# Substitutions in a minibinder against a histone deacetylase

The target is histone deacetylase from Terrihalobacillus insolitus.

Target sequence: MTEDQTEYVWYASYGSNLCEERFLCYILGGRPPGSAESEVGARDKTLPRDSQPVKFKFPLYFTGYSSRWGGGGAVIGLTEPESEETLGRMFLITKEQFVDVVRQENGIDDFEIDFEKVIKNKSFVMQESFYGNIVYTGDCEGYPIFTFTSYRDMKDNEISIPSESYLKMLIRGYQETFDLTNKEIAEYLIIKPGVQGHYTKDRLMNLISD

Starting binder sequence: MIKVTLEKFDGKYYLMYIDSENGTVLGAVKDKEGKIAKFKSLEDMKKRAPKLFKENDLDQDDLEELKKL

Computed backbone of the complex, before any changes:
């Protein structure tokens, strides 16, 4: 009980890692479909013990620039209330695996996480890097739930347009995780900052229809 | 020694490299493009595994064990 629960955590994704094929590249290594880069994977190559859908009350938006995908990356705002839930998927993995996912996401080989500090404060900026803010959102089945987002507040980040290849990964993730139609997925995405005003519902539906 | 075994996650199958002495998972079998090999069923795995074993120069004894599943 105690050893198993202190070593395992839920990693909750709200972006491309909802897509299992994409996420497993961070564990096993490999090149995600549509990515310009290959991932080295985690030190521990053990497959996740479980996965399940999760929803967040933090708004999803797009900012910055991802060399992997060629556009804005998905982040959540921690200080902005949201009346609509952000769709996610969480994976039961070890603390070491979670750190390795964060290292790869930030491109920082020696990124470290003080999990107790994150739980105490609900979030803590471990590094001033794109995904350097580690967030604790609660517990499920006796394991803490962690995610990561921008070191900057939503108000301080400029909105960026996500690439079509990145959106394809998100859409695949939503299809895999939730029983949603392409229309429902397009309706979800079309209102998000970065997508709104730059894509149409028809364009979004056509990214995934073939 | 390194063995190739079958593992299941989220309704899909993967071929994994395992250190047979201590059970340590060393990684997953990939295709020639470097993509993680994923199978929808045991039947799919048995159909595609021979080519993957040849491409990765893997132990035929492990392939014969997989065919028994």
């Amino acid at each position: 009980m105690t050893e198993d629960q202190t070593e395992y955590v839920w990693y909750a994704s709200y972006g491309s890692n909802l897509c299992e094929e994409r996420f497993l590249c961070y564990i096993l290594g490999g090149r995600p479909p549509g990515s310009a880069e290959s991932e080295v994977g985690a030190r521990d190559k053990t497959l996740p013990r479980d996965s399940q859908p999760v929803k967040f009350k933090f708004p999803l938006y797009f900012t910055g620039y991802s060399s992997r995908w060629g556009g804005g990356g998905a982040v959540i705002g921690l200080t902005e209330p949201e009346s609509e839930e952000t769709l996610g998927r969480m994976f039961l993995i070890t603390k070491e695996q979670f750190v390795d996912v964060v290292r790869q996401e930030n491109g920082i080989d020696d990124f470290e996480i003080d999990f107790e500090k994150v739980i105490k404060n609900k979030s803590f900026v471990m590094q001033e890097s794109f995904y350097g803010n580690i967030v604790y959102t609660g517990d499920c089945e006796g394991y803490p739930i962690f995610t990561f987002t921008s070191y900057r507040d939503m108000k301080d980040n400029e909105i960026s347009i996500p690439s079509e290849s990145y959106l394809k990964m998100l859409i695949r993730g939503y299809q895999e995780t939730f029983d949603l139609t392409n229309k429902e997925i397009a309706e979800y995405l079309i209102i998000k900052p970065g997508v709104q005003g730059h894509y149409t519902k028809d364009r979004l539906m056509n990214l995934i229809s073939d | 020694m390194i063995k190739v075994t079958l593992e299941k996650f989220d309704g899909k199958y993967y071929l994994m490299y395992i250190d047979s002495e201590n059970g340590t998972v060393l990684g997953a079998v990939k295709d020639k493009e470097g993509k993680i090999a994923k199978f929808k069923s045991l039947e799919d795995m048995k159909k595609r595994a021979p080519k993957l074993f040849k491409e990765n120069d893997l132990d035929q004894d492990d392939l014969e064990e997989l065919k028994k599943l």

All structures and effects on binding described here come from computational prediction, not from laboratory measurement.

## F9E

Q: Binder Phe9, on the first strand, rests against target Glu20, Leu47, Pro48, Asp50, Ser51 and Phe91. What happens with glutamate in its place?

A: Computed binding goes down sharply, and the starting design remains the parent sequence. The mutant cannot be placed reliably on the target. Losing the aromatic ring probably removes important packing, and a negative charge near target Glu20 and Asp50 may add to the cost.

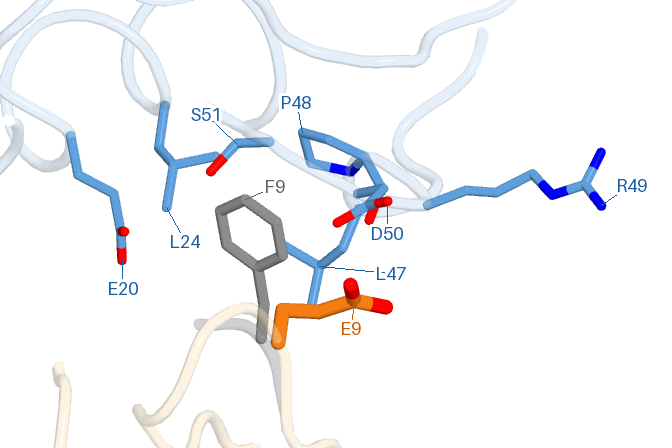
F9E laid onto the parent's pose near target Glu20, Leu47, Pro48 and Asp50, with the old side chain gray, the new one orange and target residues blue. Dashes in these pictures mark polar contacts in a single prediction; the text follows the consensus of the predictions, so the two can differ.

## K67L

Q: Binder Lys67, on the second helix, has no lasting contact with the target. Does leucine here make a difference?

A: The substitution is predicted to be beneficial and joins the parent sequence. Leu67 does not engage the target either, so contacts do not explain the gain. Leucine may suit the binder's own helix.

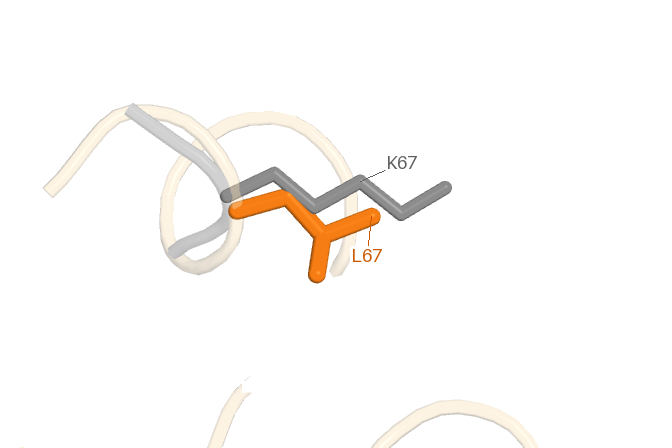
K67L, with no target residue close enough to draw.

## V4I

Q: Binder Val4 lies on the first strand, without a steady partner on the target. What does the slightly larger isoleucine do?

A: The calculation disfavors it, so Val4 stays. Ile4 also lacks a target partner, and any cost may lie in how the binder's fold accommodates the extra carbon.

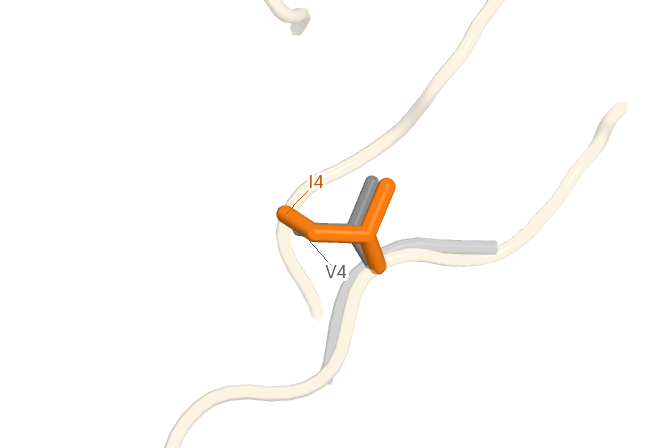
V4I, with no target residue within drawing range.

## L26I

Q: Binder Leu26, on the third strand, only grazes target Lys45. How does its isomer isoleucine fare?

A: This mutant is predicted to bind far more weakly and is dropped. It has no dependable pose on the target. So faint a contact hardly explains this; branching next to the backbone may disturb the strand's packing within the binder.

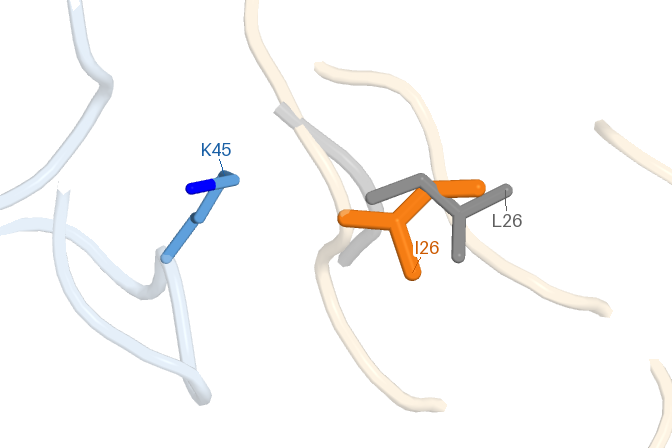
L26I beside target Lys45.

## F9E with Leu67 present

Q: Binder Phe9 still meets target Glu20, Leu47, Pro48, Asp50, Ser51 and Phe91. What does glutamate do now that the parent sequence carries K67L?

A: Again it is predicted to be strongly deleterious, and Phe9 stays. The binder's placement is once more uncertain, suggesting that Leu67 cannot make up for the missing ring.

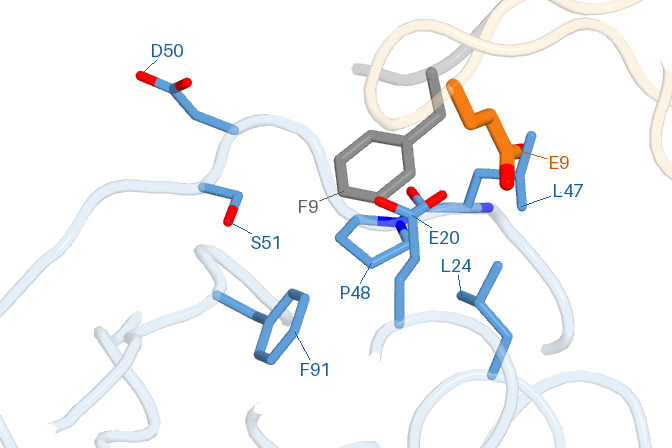
F9E laid onto the parent's pose near target Glu20, Pro48, Asp50 and Phe91.

## V25S

Q: Binder Val25 sits in a loop against target Lys45 and Thr46. What follows from a small, polar serine?

A: The change is predicted to be neutral, and the parent sequence keeps valine. Ser25 touches target Lys45 and hydrogen-bonds to its backbone, but leaves Thr46. Binder Phe9 and Met16 gain contact with target Leu24 and Leu28, respectively. Gains and losses may roughly cancel.

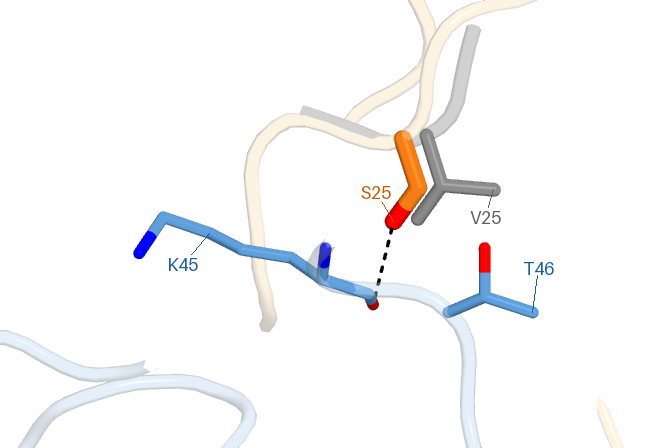
V25S beside target Lys45 and Thr46.

## K35P

Q: Binder Lys35 forms a salt bridge from its loop to target Glu21. What if it becomes proline?

A: Computed binding goes down, and the mutant is set aside. Pro35 has no steady target contact. Binder Ala28 and Lys30 lose their hold on target Leu28, as does binder Ile36 on target Cys25. These wider losses suggest that proline's constrained backbone matters more than the missing charge.

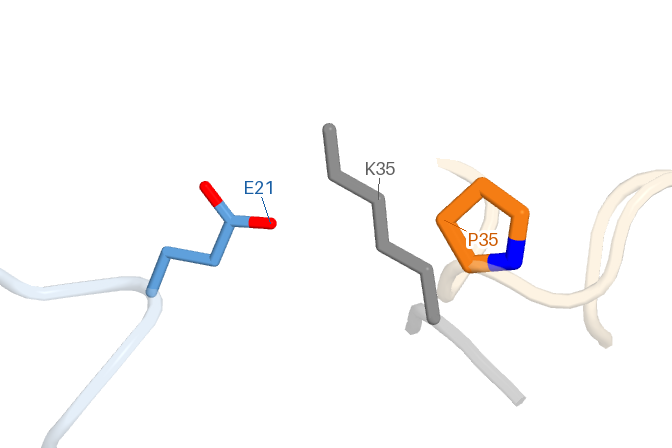
K35P near target Glu21.

## M16I

Q: Binder Met16, on the second strand, lies against target Leu47. How does the shorter, branched isoleucine compare?

A: It is favored by the calculation, making the parent sequence K67L+M16I. Ile16 just brushes target Leu28. Binder Phe9 and Tyr14 leave target Leu47, and binder Lys30 loses its hydrogen bond to the backbone of target Leu28. These losses do not explain the gain, which may reflect isoleucine's preference for strands.

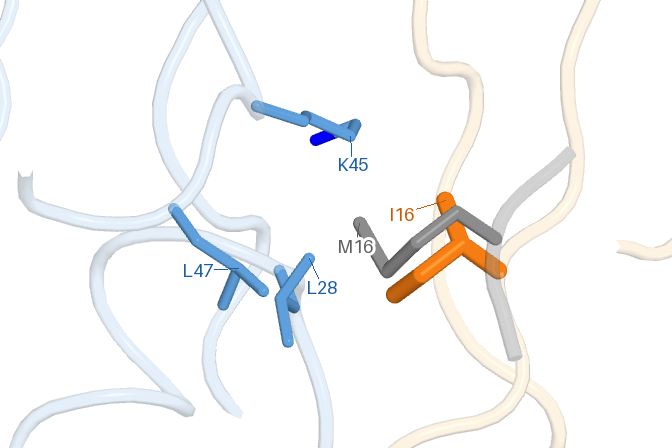
M16I with target Leu28, Lys45 and Leu47.

## K30A

Q: Binder Lys30, in a loop, lies along target Gly29 and Gly30. What comes of trimming it to alanine?

A: Predicted binding falls steeply, so lysine is retained. Ala30 does not reach the glycines. Binder Phe9, Val25 and Lys35 gain contacts with target Leu24, Thr46 and Glu21, respectively, but these apparently cannot replace a long side chain covering the target's exposed backbone.

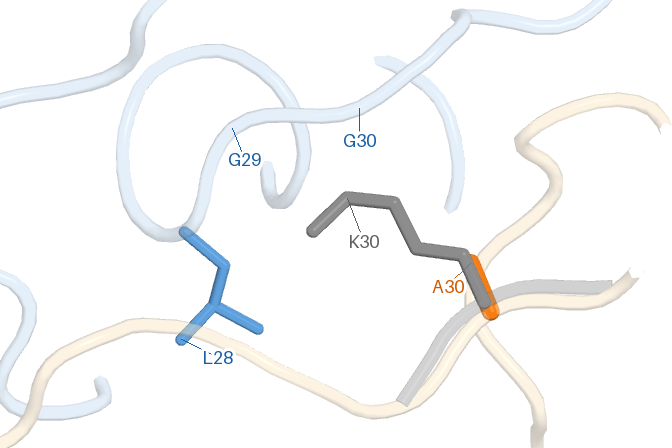
K30A beside target Leu28, Gly29 and Gly30.

## I36L

Q: Binder Ile36 reaches from a loop to Leu24, Cys25 and Leu28 on a target helix. What does leucine do here?

A: The calculation strongly disfavors it, and Ile36 stays. Leu36 still meets target Leu24 and Leu28 but misses Cys25. Since the isomers share size and hydrophobic character, this patch probably selects for shape.

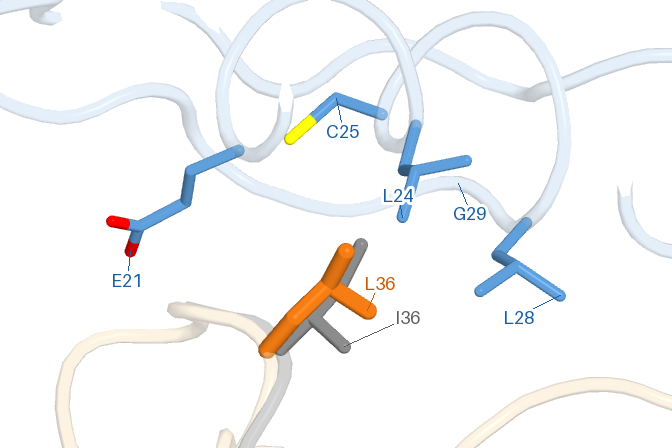
I36L with target Leu24, Cys25 and Leu28.

## K35E

Q: In the current parent sequence, binder Lys35 leans on target Pro33. What happens when glutamate reverses its charge?

A: Computed binding is about unchanged, and the substitution is not carried forward. Glu35 keeps the contact with target Pro33 and forms a salt bridge with target Arg31, while binder Lys38 pairs with target Glu21. With both acidic and basic partners nearby, the position seems to accept either charge.

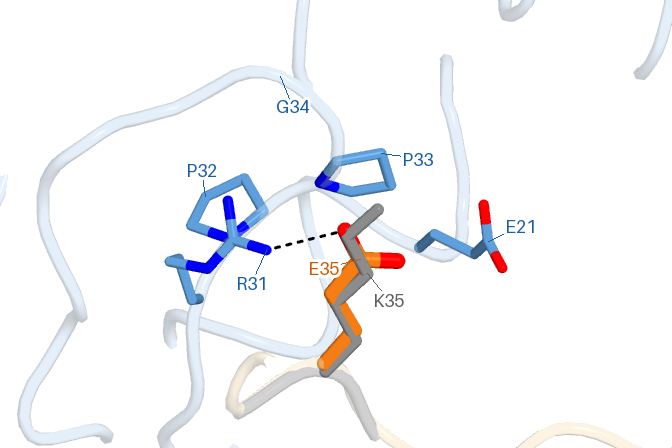
K35E near target Glu21, Arg31 and Pro33.

## F9V

Q: Binder Phe9 now contacts target Glu20, Pro48, Asp50, Ser51 and Phe91. How does valine, hydrophobic but smaller, perform?

A: Much weaker binding is predicted, and Phe9 remains. Val9 reaches only target Glu20 and Leu47. Binder Asp10 gains a hydrogen bond to target Ser51 and binder Lys38 a salt bridge to target Glu21, while binder Lys12 loses its bridge to target Glu20. Hydrophobicity alone seems insufficient without the ring's breadth.

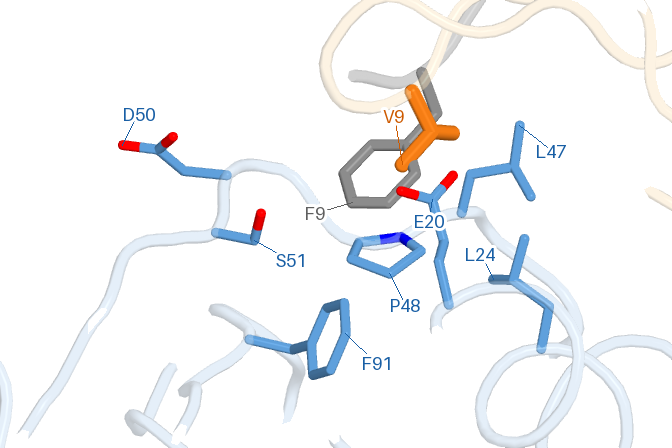
F9V among target Glu20, Leu47, Pro48 and Phe91.

## K38V

Q: Binder Lys38, in a loop, makes only glancing contact with target Glu21. What is the effect of valine?

A: The mutant is predicted to bind more tightly, and the parent sequence becomes K67L+M16I+K38V. Val38 has no persistent target contact, though binder Asp10 now rests against target Glu20. The contacts offer no clear explanation; valine may restrain the loop.

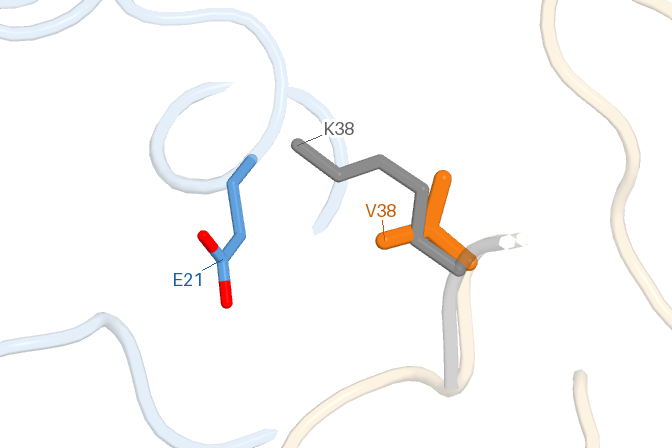
K38V near target Glu21.

## D10R

Q: Binder Asp10, in a loop, forms a salt bridge with target Arg89 but also touches the like-charged target Glu20. How does arginine fare between them?

A: It is predicted to be deleterious, so Asp10 is kept. Arg10 pairs with target Asp50 and hydrogen-bonds to the backbone of target Ser51, yet sits near the positive Arg89. Binder Phe9 loses target Ser51, and binder Lys12 its bridge to target Glu20. Repulsion and disturbed neighbors probably outweigh the new bonds.

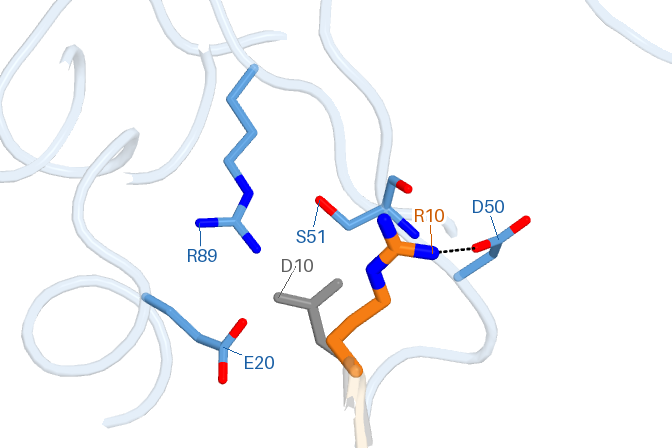
D10R with target Glu20, Asp50, Ser51 and Arg89.

## E7K

Q: Binder Glu7, on the first strand, skims target Leu47. Does a switch to lysine matter?

A: The calculation shows little preference, and Glu7 stays. Lys7 skims the same leucine, while binder Asp10 and Lys12 lose contacts with target Glu20. Charge probably counts for little here because neither side chain has a charged target partner.

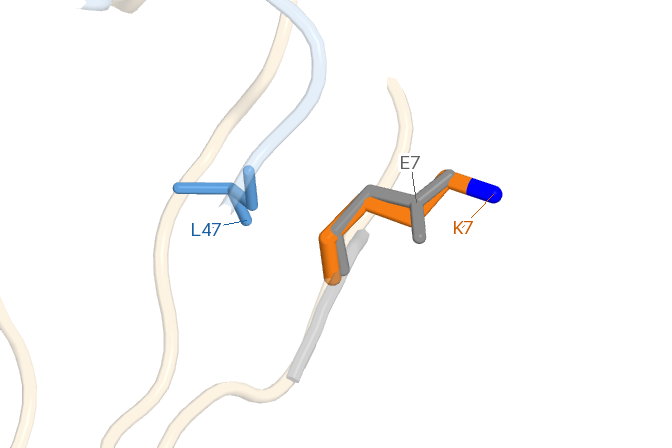
E7K beside target Leu47.

## F9K

Q: The target residues around binder Phe9 include the acidic Glu20 and Asp50, alongside Pro48, Ser51 and Phe91. What does a positive lysine do among them?

A: Computed binding drops greatly, and the parent sequence is unchanged. No reliable bound arrangement emerges. Taken with glutamate and valine, this suggests that the site depends on broad aromatic packing, which a complementary charge does not replace.

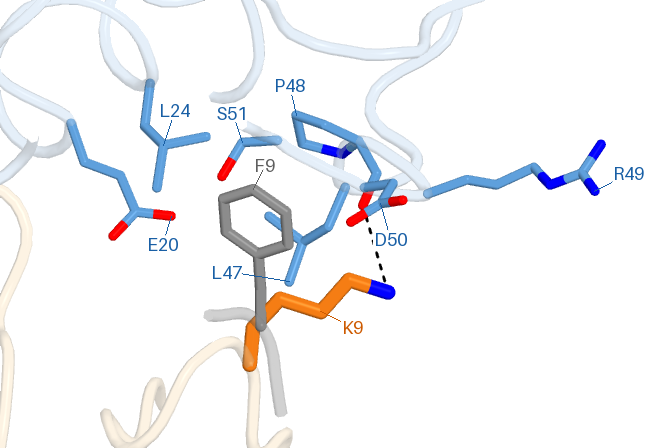
F9K laid onto the parent's pose near target Glu20, Pro48, Asp50 and Ser51.

## K67L+M16I+K38V

The best design carries these three substitutions. It is predicted to bind far more tightly than the starting design, and its interface is modelled with confidence.

Final binder sequence: MIKVTLEKFDGKYYLIYIDSENGTVLGAVKDKEGKIAVFKSLEDMKKRAPKLFKENDLDQDDLEELLKL

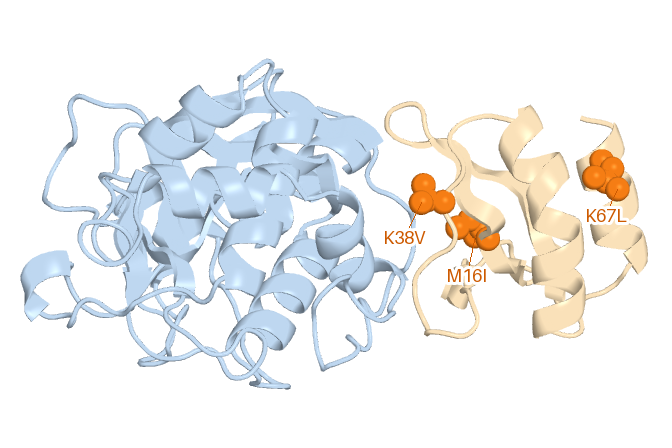
The whole final complex, with the target pale blue, the binder pale orange and the side chains from K67L+M16I+K38V as orange spheres.

## What this target wants from a binder

The predictions favor a large aromatic side chain at binder position 9, against target Glu20, Pro48, Asp50, Ser51 and Phe91. They also favor isoleucine's shape at position 36, against target Leu24, Cys25 and Leu28, and lysine's reach at position 30, over target Gly29 and Gly30. At binder position 10, aspartate paired with target Arg89 is preferred to arginine.

In the modelled interface, binder Lys12 and Tyr14 also bond with target Glu20, binder Ala28 touches target Leu28, and the backbones of binder Glu33 and Gly34 hydrogen-bond to target Arg31. No mutant tests these positions.

The favored Ile16, Val38 and Leu67 make little or no target contact and may act through the binder's fold, while positions 7, 25 and 35 tolerate the polar or charged replacements tried. The predictions argue against charged or small residues at 9, alanine at 30, proline at 35 and the seemingly conservative V4I, L26I and I36L.